The nanobody studied here covers a patch on a DUF4268 domain-containing protein from Coriobacteriales. The patch takes in the target's C-terminal tail, the end of the helix leading into it, and a neighbouring loop and helix. All structures and binding outcomes below are computational estimates, and none has been measured.

Target sequence: MTPVWRGFLASLSPSCSAAARGCEGGKRSFRDAQRTRLAYWTLYQEVAAKHPEFLEEFVPHKAATRLYSDLRLDSPAYHIALLINTQAGRTGIEFYVPSDKTIGHLAIANKELFEERLGLAAEPFDARKASGVRFYKDDHPIKDNEEAWPGYIEEQLAWALEMKKVLTEIGLTV

Starting nanobody: QVQLVESGGGLVQAGGSLRLSCAASGSSSSIGNRGWYRQAPGKQRELVAAISLVGNTKYADSVKGRFTLSRDNAKNTVYLQMNSLKPEDTAVYYCNVEAVNDYWGQGTQVTVSS

In silico complex, binder last:
Amino acid sequence: MTPVWRGFLASLSPSCSAAARGCEGGKRSFRDAQRTRLAYWTLYQEVAAKHPEFLEEFVPHKAATRLYSDLRLDSPAYHIALLINTQAGRTGIEFYVPSDKTIGHLAIANKELFEERLGLAAEPFDARKASGVRFYKDDHPIKDNEEAWPGYIEEQLAWALEMKKVLTEIGLTV
Amino acid sequence: QVQLVESGGGLVQAGGSLRLSCAASGSSSSIGNRGWYRQAPGKQRELVAAISLVGNTKYADSVKGRFTLSRDNAKNTVYLQMNSLKPEDTAVYYCNVEAVNDYWGQGTQVTVSS
């Protein structure tokens, strides 16, 4: 968690540092990204409110500045998360299992079914504790591109509904 | 391909109990949610109960507290314990495996007389 080091401090290296000029640029860019993410998730709540089919299955999370917005399933042992990356210009979705490797590995073993249903390439992950599958859609600029956000969000709502269907079909959630 | 065999239906007086069983066999029978649906004459088939591979359950509001779904993975069988039966529970009960292709049993009649 030394992540503040995109902005270390005082003197003047080429990285975004705490030096007033370099870190000022990096710090301002970091706060701009947080504002962009908050605005995106705020619009997400507005768009989701117009989709009764989505609201029947999910409760949209309160808007925040994070890269993700969680969607609860039938157990705290796993969840879906909607993803954005303002720097890379992509959106995504994941099935995330914090610790139960049996559940995460079953999802990974079925990654081709997710790929077929979502139309996205699976990026399985199997970390020390967490496991699951991630999916990204590239070429989705977010910064300074607010007119595209409703379309991105509509895709994410559809992906969440379809991911839940697949999870039900493989027996992970009811 | 999956084969599902229901048993345990029959005639029972209101307030009584029945236990339905559904044995599954075949290559996909250990994967997917297992469930029970029912269909009364002139009505649409409705979900009664479902259970996930990891044991999480979901029940129709009309049966909560009266019906209990359980699974025995070693026998590849699910059980629906139906207590405090009402005439409104009269229907054909179908077991189901929800997978890429849904699989259904042939159904078992439950009749609850007043």
């Amino acid at each position: 968690m030394t992540p503040v080091w995109r902005g270390f401090l005082a003197s003047l290296s080429p990285s975004c540092s705490a030096a007033a000029r370099g870190c000022e640029g990096g710090k301002r860019s970091f706060r701009d990204a947080q504002r962009t993410r908050l605005a995106y998730w705020t619009l997400y709540q507005e768009v989701a409110a117009k989709h009764p089919e989505f609201l029947e299955e999910f409760v949209p999370h309160k808007a925040a500045t994070r890269l993700y917005s969680d969607l609860r399933l039938d157990s705290p042992a796993y969840h879906i998360a909607l993803l954005i990356n303002t720097q890379a210009g992509r959106t995504g979705i994941e099935f995330y299992v914090p610790s139960d490797k049996t559940i995460g590995h079953l999802a990974i073993a079925n990654k081709e079914l997710f790929e077929e249903r979502l139309g996205l390439a699976a990026e399985p992950f199997d970390a020390r504790k967490a496991s699951g599958v991630r999916f990204y859609k590239d070429d989705h600029p977010i910064k300074d591109n607010e007119e595209a956000w409703p379309g991105y969000i509509e895709e994410q709502l559809a992906w969440a509904l379809e991911m839940k269907k697949v999870l039900t079909e493989i027996g992970l959630t009811v | 391909q999956v084969q599902l065999v229901e048993s345990g239906g029959g005639l029972v007086q209101a307030g009584g109990s029945l236990r339905l069983s559904c044995a599954a066999s075949g290559s996909s029978s250990s994967i997917g949610n297992r469930g029970w649906y029912r269909q009364a004459p002139g009505k649409q088939r409705e979900l009664v109960a479902a259970i996930s591979l990891v044991g999480n359950t979901k029940y129709a509001d009309s049966v909560k507290g009266r019906f209990t779904l359980s699974r025995d993975n070693a026998k590849n069988t699910v059980y629906l314990q139906m207590n405090s039966l009402k005439p409104e529970d009269t229907a054909v009960y179908y077991c189901n495996v929800e997978a890429v292709n849904d699989y259904w049993g042939q159904g078992t009649q439950v009749t609850v007389s007043s």

Residues are numbered sequentially along each chain, not by an antibody scheme. Every substitution is in the nanobody, and each trial is compared with the parent sequence, the best design up to that point.

## Trial 1: position 32

What happens when Gly32 in CDR1 changes to Val?

Binding is predicted to diminish sharply. Gly32 only grazes the target's Glu169, Ile170 and Gly171, and with Val no reliable complex is modelled. The loop may need glycine's small size or backbone freedom.

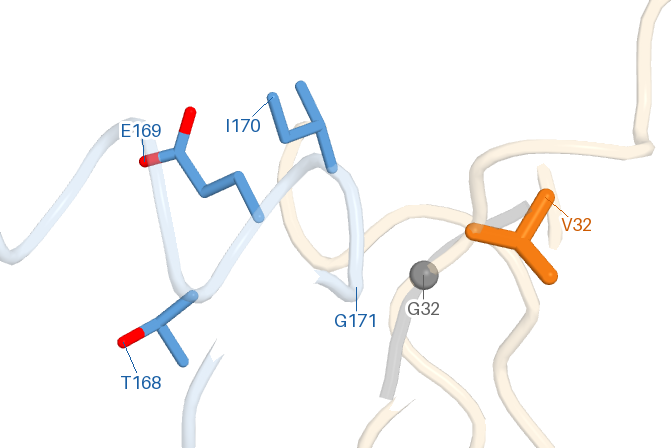
Gly32 to Val, with the old side chain gray, the new one orange, and target residues Thr168 to Gly171 blue. Each close-up shows one of several predicted models, with close polar atoms joined by dashes; the description keeps to bonds found in a majority of the models.

## Trial 2: position 98

How does Glu98 to Ile, in CDR3, fare?

It is expected to reduce affinity greatly. Glu98 lies at the edge of contact with the target's Thr168 and Glu169, and the Ile variant has no dependable pose. A branched, nonpolar side chain may suit these polar neighbours poorly.

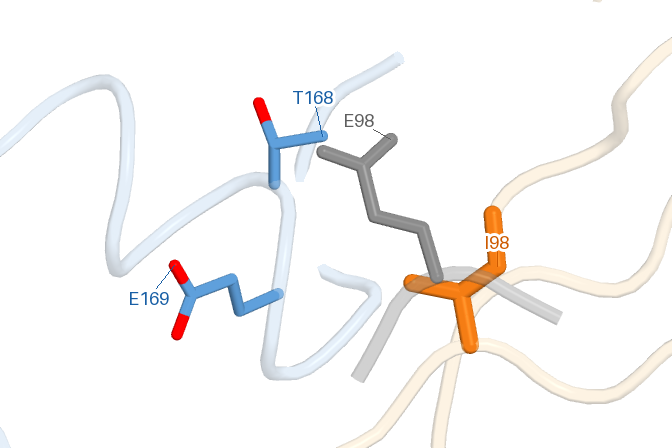
Glu98 to Ile, near target Thr168 and Glu169.

## Trial 3: positions 53 and 56

What follows from combining Leu53 to Tyr with Asn56 to Gly in CDR2?

The pair is predicted to improve binding and enters the parent sequence. Leu53 rests on the target's Gly171 and shares a backbone hydrogen bond with it, whereas Tyr53 lies against Ile103. Asn56 touches the target's Asp74 and hydrogen-bonds to Tyr78, whereas Gly56 merely brushes Asp74 and Val174.

The pose shifts too. The binder's Ile31 meets the target's Thr102, its Asn33 settles against Gly171 and Val174, and its Val54 leaves Ile103. The new seating may explain the gain, but neither substitution can be credited alone.

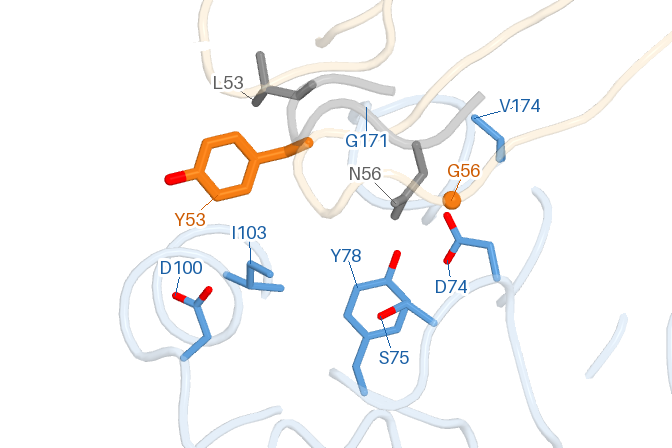
Leu53 to Tyr and Asn56 to Gly, with target Asp74, Tyr78, Ile103 and Gly171.

## Trial 4: positions 52 and 98

What is the effect of Ser52 to Gln together with Glu98 to Thr?

The combination is predicted to be very harmful. In the parent sequence, Ser52 in CDR2 hydrogen-bonds to the target's Asp74 and nestles against Thr173 and Val174, while Glu98 leans on Thr168. No credible pose remains, and either substitution could be responsible.

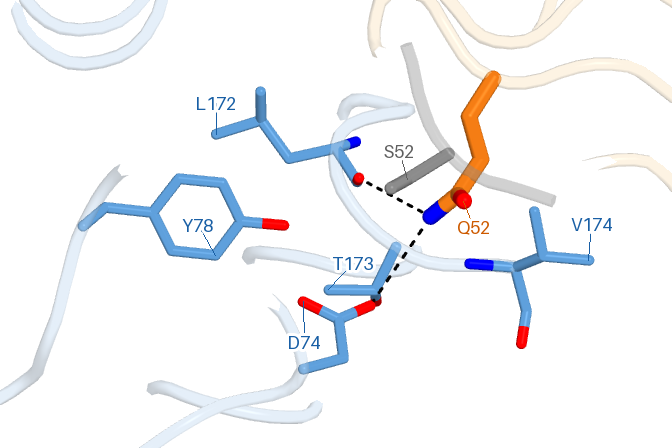
Ser52 to Gln, near target Asp74, Thr173 and Val174.

## Trial 5: positions 51 and 56

How does CDR2 respond to Ile51 to Leu plus Gly56 to Trp?

Binding is predicted to be severely impaired. Both original residues only skim the target's Val174, with Gly56 also near Asp74, and the variant cannot be placed reliably. Crowding by the large indole ring is plausible, though Leu51 may contribute.

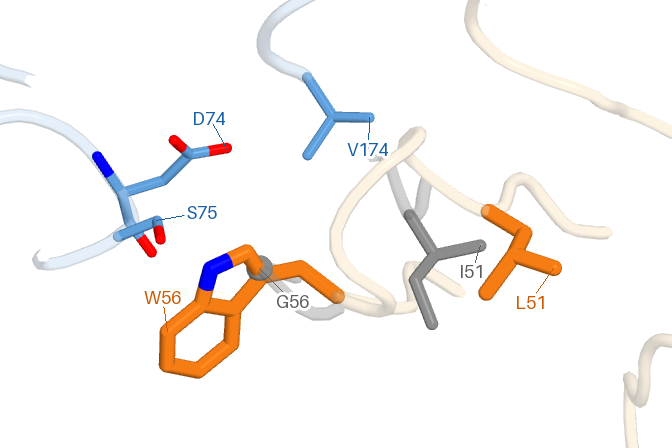
Ile51 to Leu and Gly56 to Trp, near target Asp74, Ser75 and Val174.

## Trial 6: position 52

What does Ser52 to Thr do?

A large drop in affinity is expected, and the model finds no convincing complex. Thr keeps a hydroxyl that could bond to the target's Asp74, so its extra methyl group may not fit beside Thr173 and Val174.

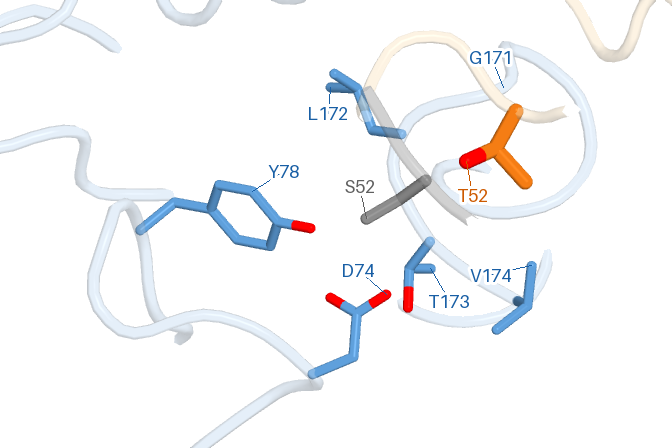
Ser52 to Thr, beside target Asp74, Thr173 and Val174.

## Trial 7: position 52

And Ser52 to Ala?

This too is predicted to diminish binding greatly, leaving no trustworthy pose. Ala is small enough but cannot make serine's hydrogen bond to the target's Asp74. Taken with the Thr result, this suggests that both size and the hydroxyl matter.

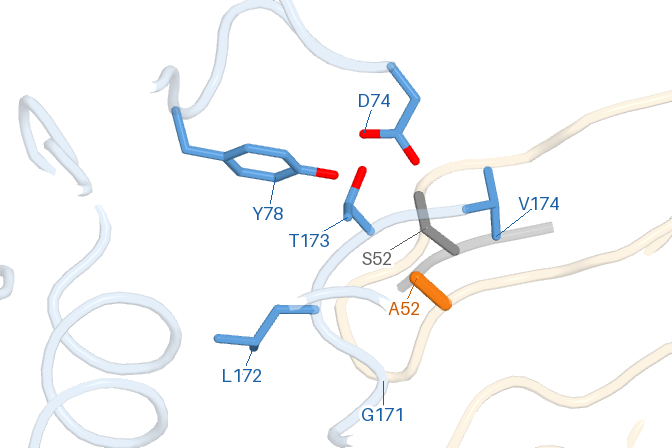
Ser52 to Ala, with target Asp74, Thr173 and Val174.

## Trial 8: position 99

What comes of Ala99 to Tyr in CDR3?

It is predicted to impair binding. Ala99 hardly reaches the target's Glu169, Ile170 and Gly171, while Tyr extends to Leu106. The binder's Val54 and Glu98 also gain contact with Ala77 and Glu169, respectively, but its Asn33 loses a hydrogen bond to the target's Thr168 backbone. The added packing may not repay the cost of accommodating a large ring.

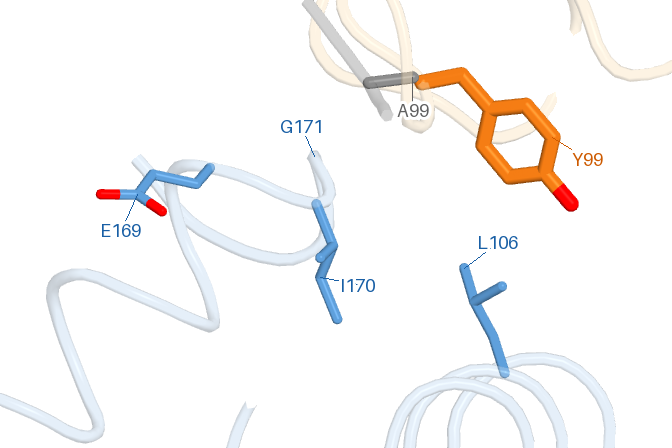
Ala99 to Tyr, near target Leu106 and Glu169 to Gly171.

## Trial 9: position 98

How does Glu98 to Gln compare with the parent sequence?

It is expected to enhance affinity and is carried forward. Glu98 lies against the target's Thr168, and Gln98 touches both Thr168 and Glu169. Removing the negative charge probably eases repulsion from Glu169. Unlike Ile, which is also uncharged, Gln preserves the length and polar tip.

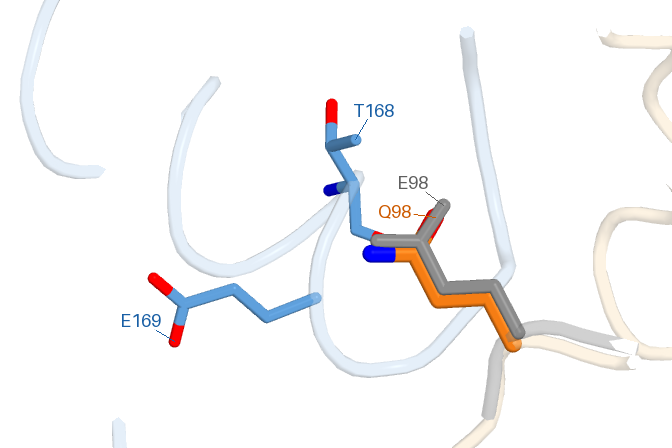
Glu98 to Gln, beside target Thr168 and Glu169.

## Trial 10: position 56

What results from Gly56 to Arg?

The substitution is predicted to be highly harmful. Gly56 sits close to the target's Asp74 and Val174, and although Arg could in principle pair with the aspartate, no reliable pose emerges. As with the Trp variant, bulk may be incompatible with the seating adopted in trial 3.

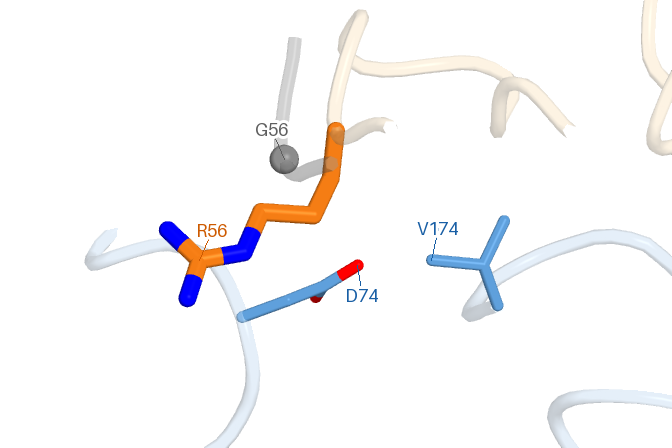
Gly56 to Arg, near target Asp74 and Val174.

## Trial 11: position 50

What does Ala50 to Val, in CDR2, change?

It is expected to reduce affinity. Val presses on the target's Val174, which Ala only grazes. However, the binder's Asn33 and Ser52 both lose contact with Val174, and Asn33 loses its hydrogen bond to the Thr168 backbone. The larger side chain seems to nudge the tail away from its other partners.

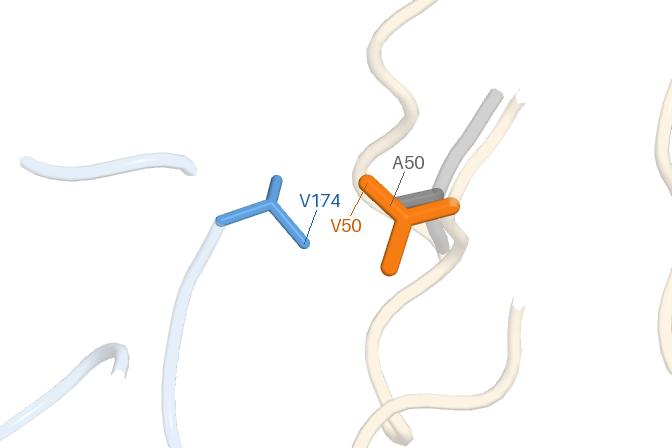
Ala50 to Val, next to target Val174.

## Trial 12: position 52

How does Ser52 to Asn turn out?

Predicted binding diminishes steeply, again without a dependable complex. Asn can donate hydrogen bonds, but its amide is probably too large for serine's place among the target's Asp74, Thr173 and Val174.

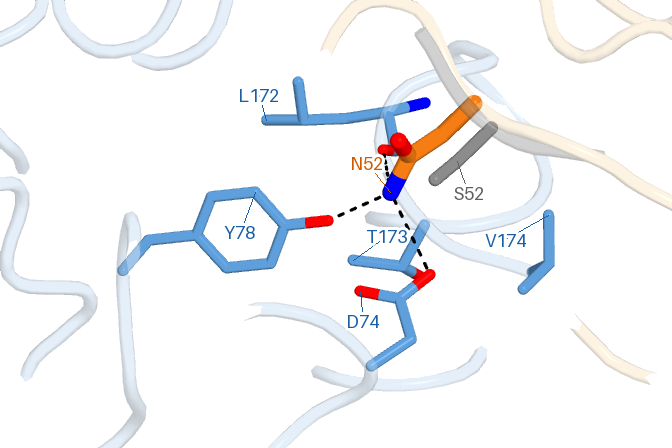
Ser52 to Asn, among target Asp74, Thr173 and Val174.

## Trial 13: position 54

What is the outcome of Val54 to Gln in CDR2?

It is predicted to be harmless but no real improvement, so the parent sequence keeps Val. Val54 rests on the target's Ser75 and Tyr78. Gln retains both contacts, reaches Ala77 and hydrogen-bonds to Ser75. The cost of immobilizing and dehydrating a flexible polar side chain may cancel these additions.

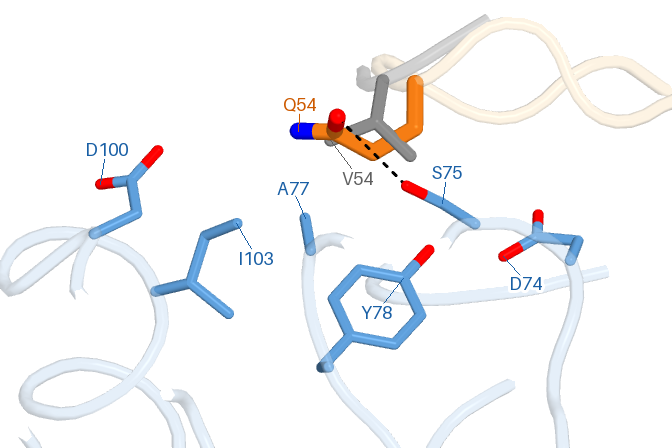
Val54 to Gln, with target Ser75, Ala77 and Tyr78.

## Trial 14: position 99

What about Ala99 to Arg?

Binding is predicted to be impaired. Like Ala, Arg scarcely touches the target's Glu169, Ile170 and Gly171, and it forms no salt bridge. The binder's Val100 actually gains a backbone hydrogen bond to Glu169 and contact with Ile170, so the contacts do not explain the decline.

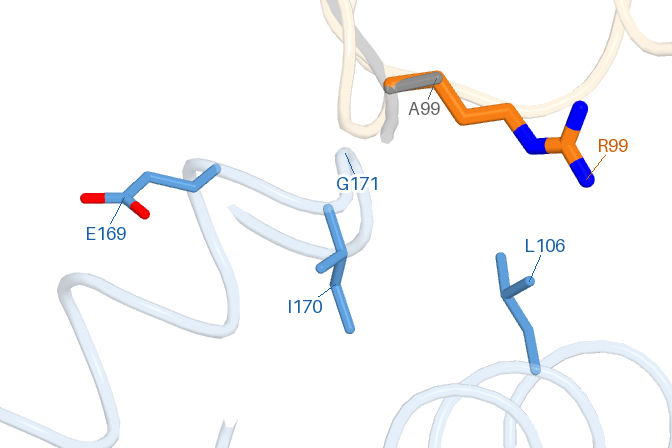
Ala99 to Arg, near target Leu106 and Glu169 to Gly171.

## Trial 15: position 54

What effect does Val54 to Tyr have?

It is predicted to boost binding and joins the parent sequence. Tyr keeps valine's contacts with the target's Ser75 and Tyr78, adds Ala77 and Ile103, and hydrogen-bonds to Asp100. A rigid ring with a polar tip probably bridges the loop and helix better than Val or Gln. Elsewhere, the binder's Gln98 takes over from Asn33 in hydrogen-bonding to the target's Thr168 backbone, while giving up its packing on that residue.

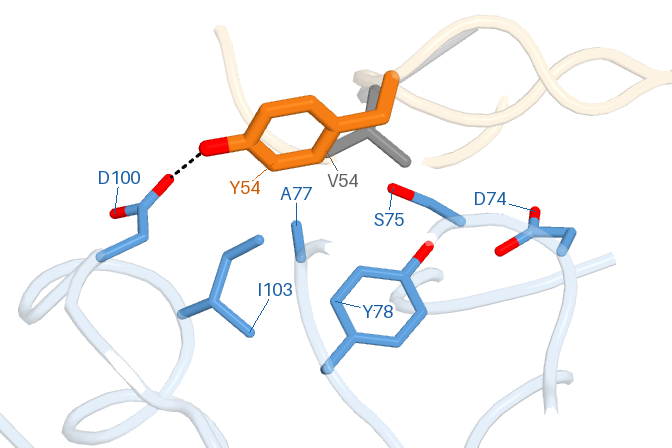
Val54 to Tyr, with target Ser75, Ala77, Tyr78, Asp100 and Ile103.

## Trial 16: position 51

Where does Ile51 to Phe lead?

It is predicted to be harmful, so Ile stays. Neither side chain does more than brush the target's Val174. The binder's Asn33 regains its bond to the Thr168 backbone and its Ser52 touches Thr173, but Asn33 loses a backbone hydrogen bond with Gly171. The ring may act indirectly, by altering how the binder's loops sit.

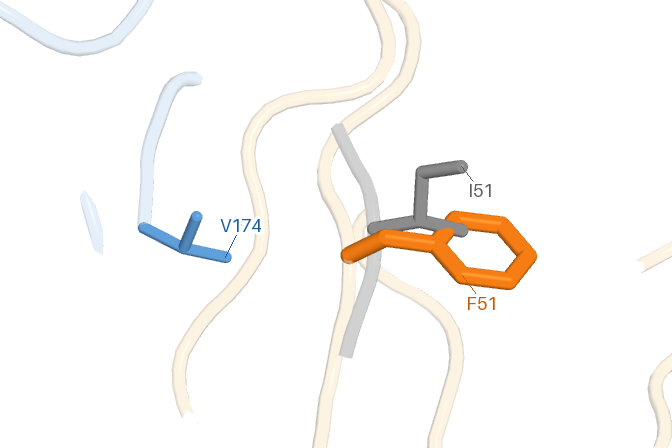
Ile51 to Phe, near target Val174.

## What the target wants

The best design comes from trial 15 and carries Leu53 to Tyr, Val54 to Tyr, Asn56 to Gly and Glu98 to Gln. Its interface is modelled with confidence, and it is predicted to bind far better than the starting nanobody.

Final sequence: QVQLVESGGGLVQAGGSLRLSCAASGSSSSIGNRGWYRQAPGKQRELVAAISYYGGTKYADSVKGRFTLSRDNAKNTVYLQMNSLKPEDTAVYYCNVQAVNDYWGQGTQVTVSS

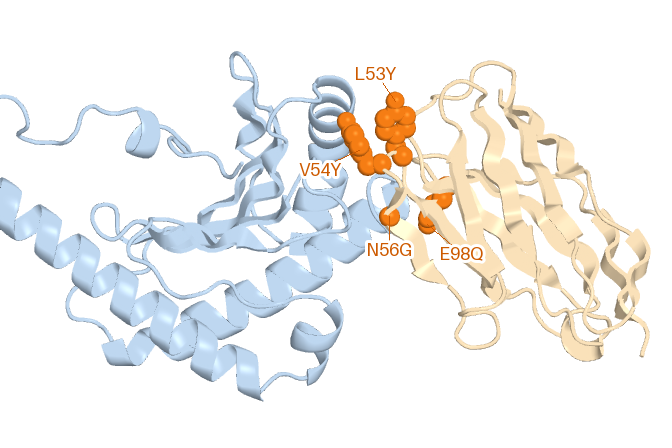
The whole final complex, with the target pale blue, the binder pale orange and the changed side chains as orange spheres.

Five binder positions carry the modelled interface. Ile31 provides a hydrophobic side chain for the target's Thr102 and Leu106. Asn33 grips the tail, hydrogen-bonding to the backbone of Gly171 and Thr173 and lying against Val174. Position 52 needs a small hydroxyl-bearing side chain for the target's Asp74, and of those tried only Ser serves. At 54, the predictions favor an aromatic ring that spans the target's Ser75, Ala77, Tyr78 and Ile103 and bonds to Asp100. At 98, they favor a long, neutral, polar side chain beside the target's Thr168 and Glu169.

The predictions also favor keeping Tyr53 and Gly56, whose benefit is seen only as a pair, and retaining Ile51. They argue against added bulk at Gly32, Ala50, Gly56 and Ala99. These residues barely contact the target, yet every enlargement tried there is predicted to weaken binding.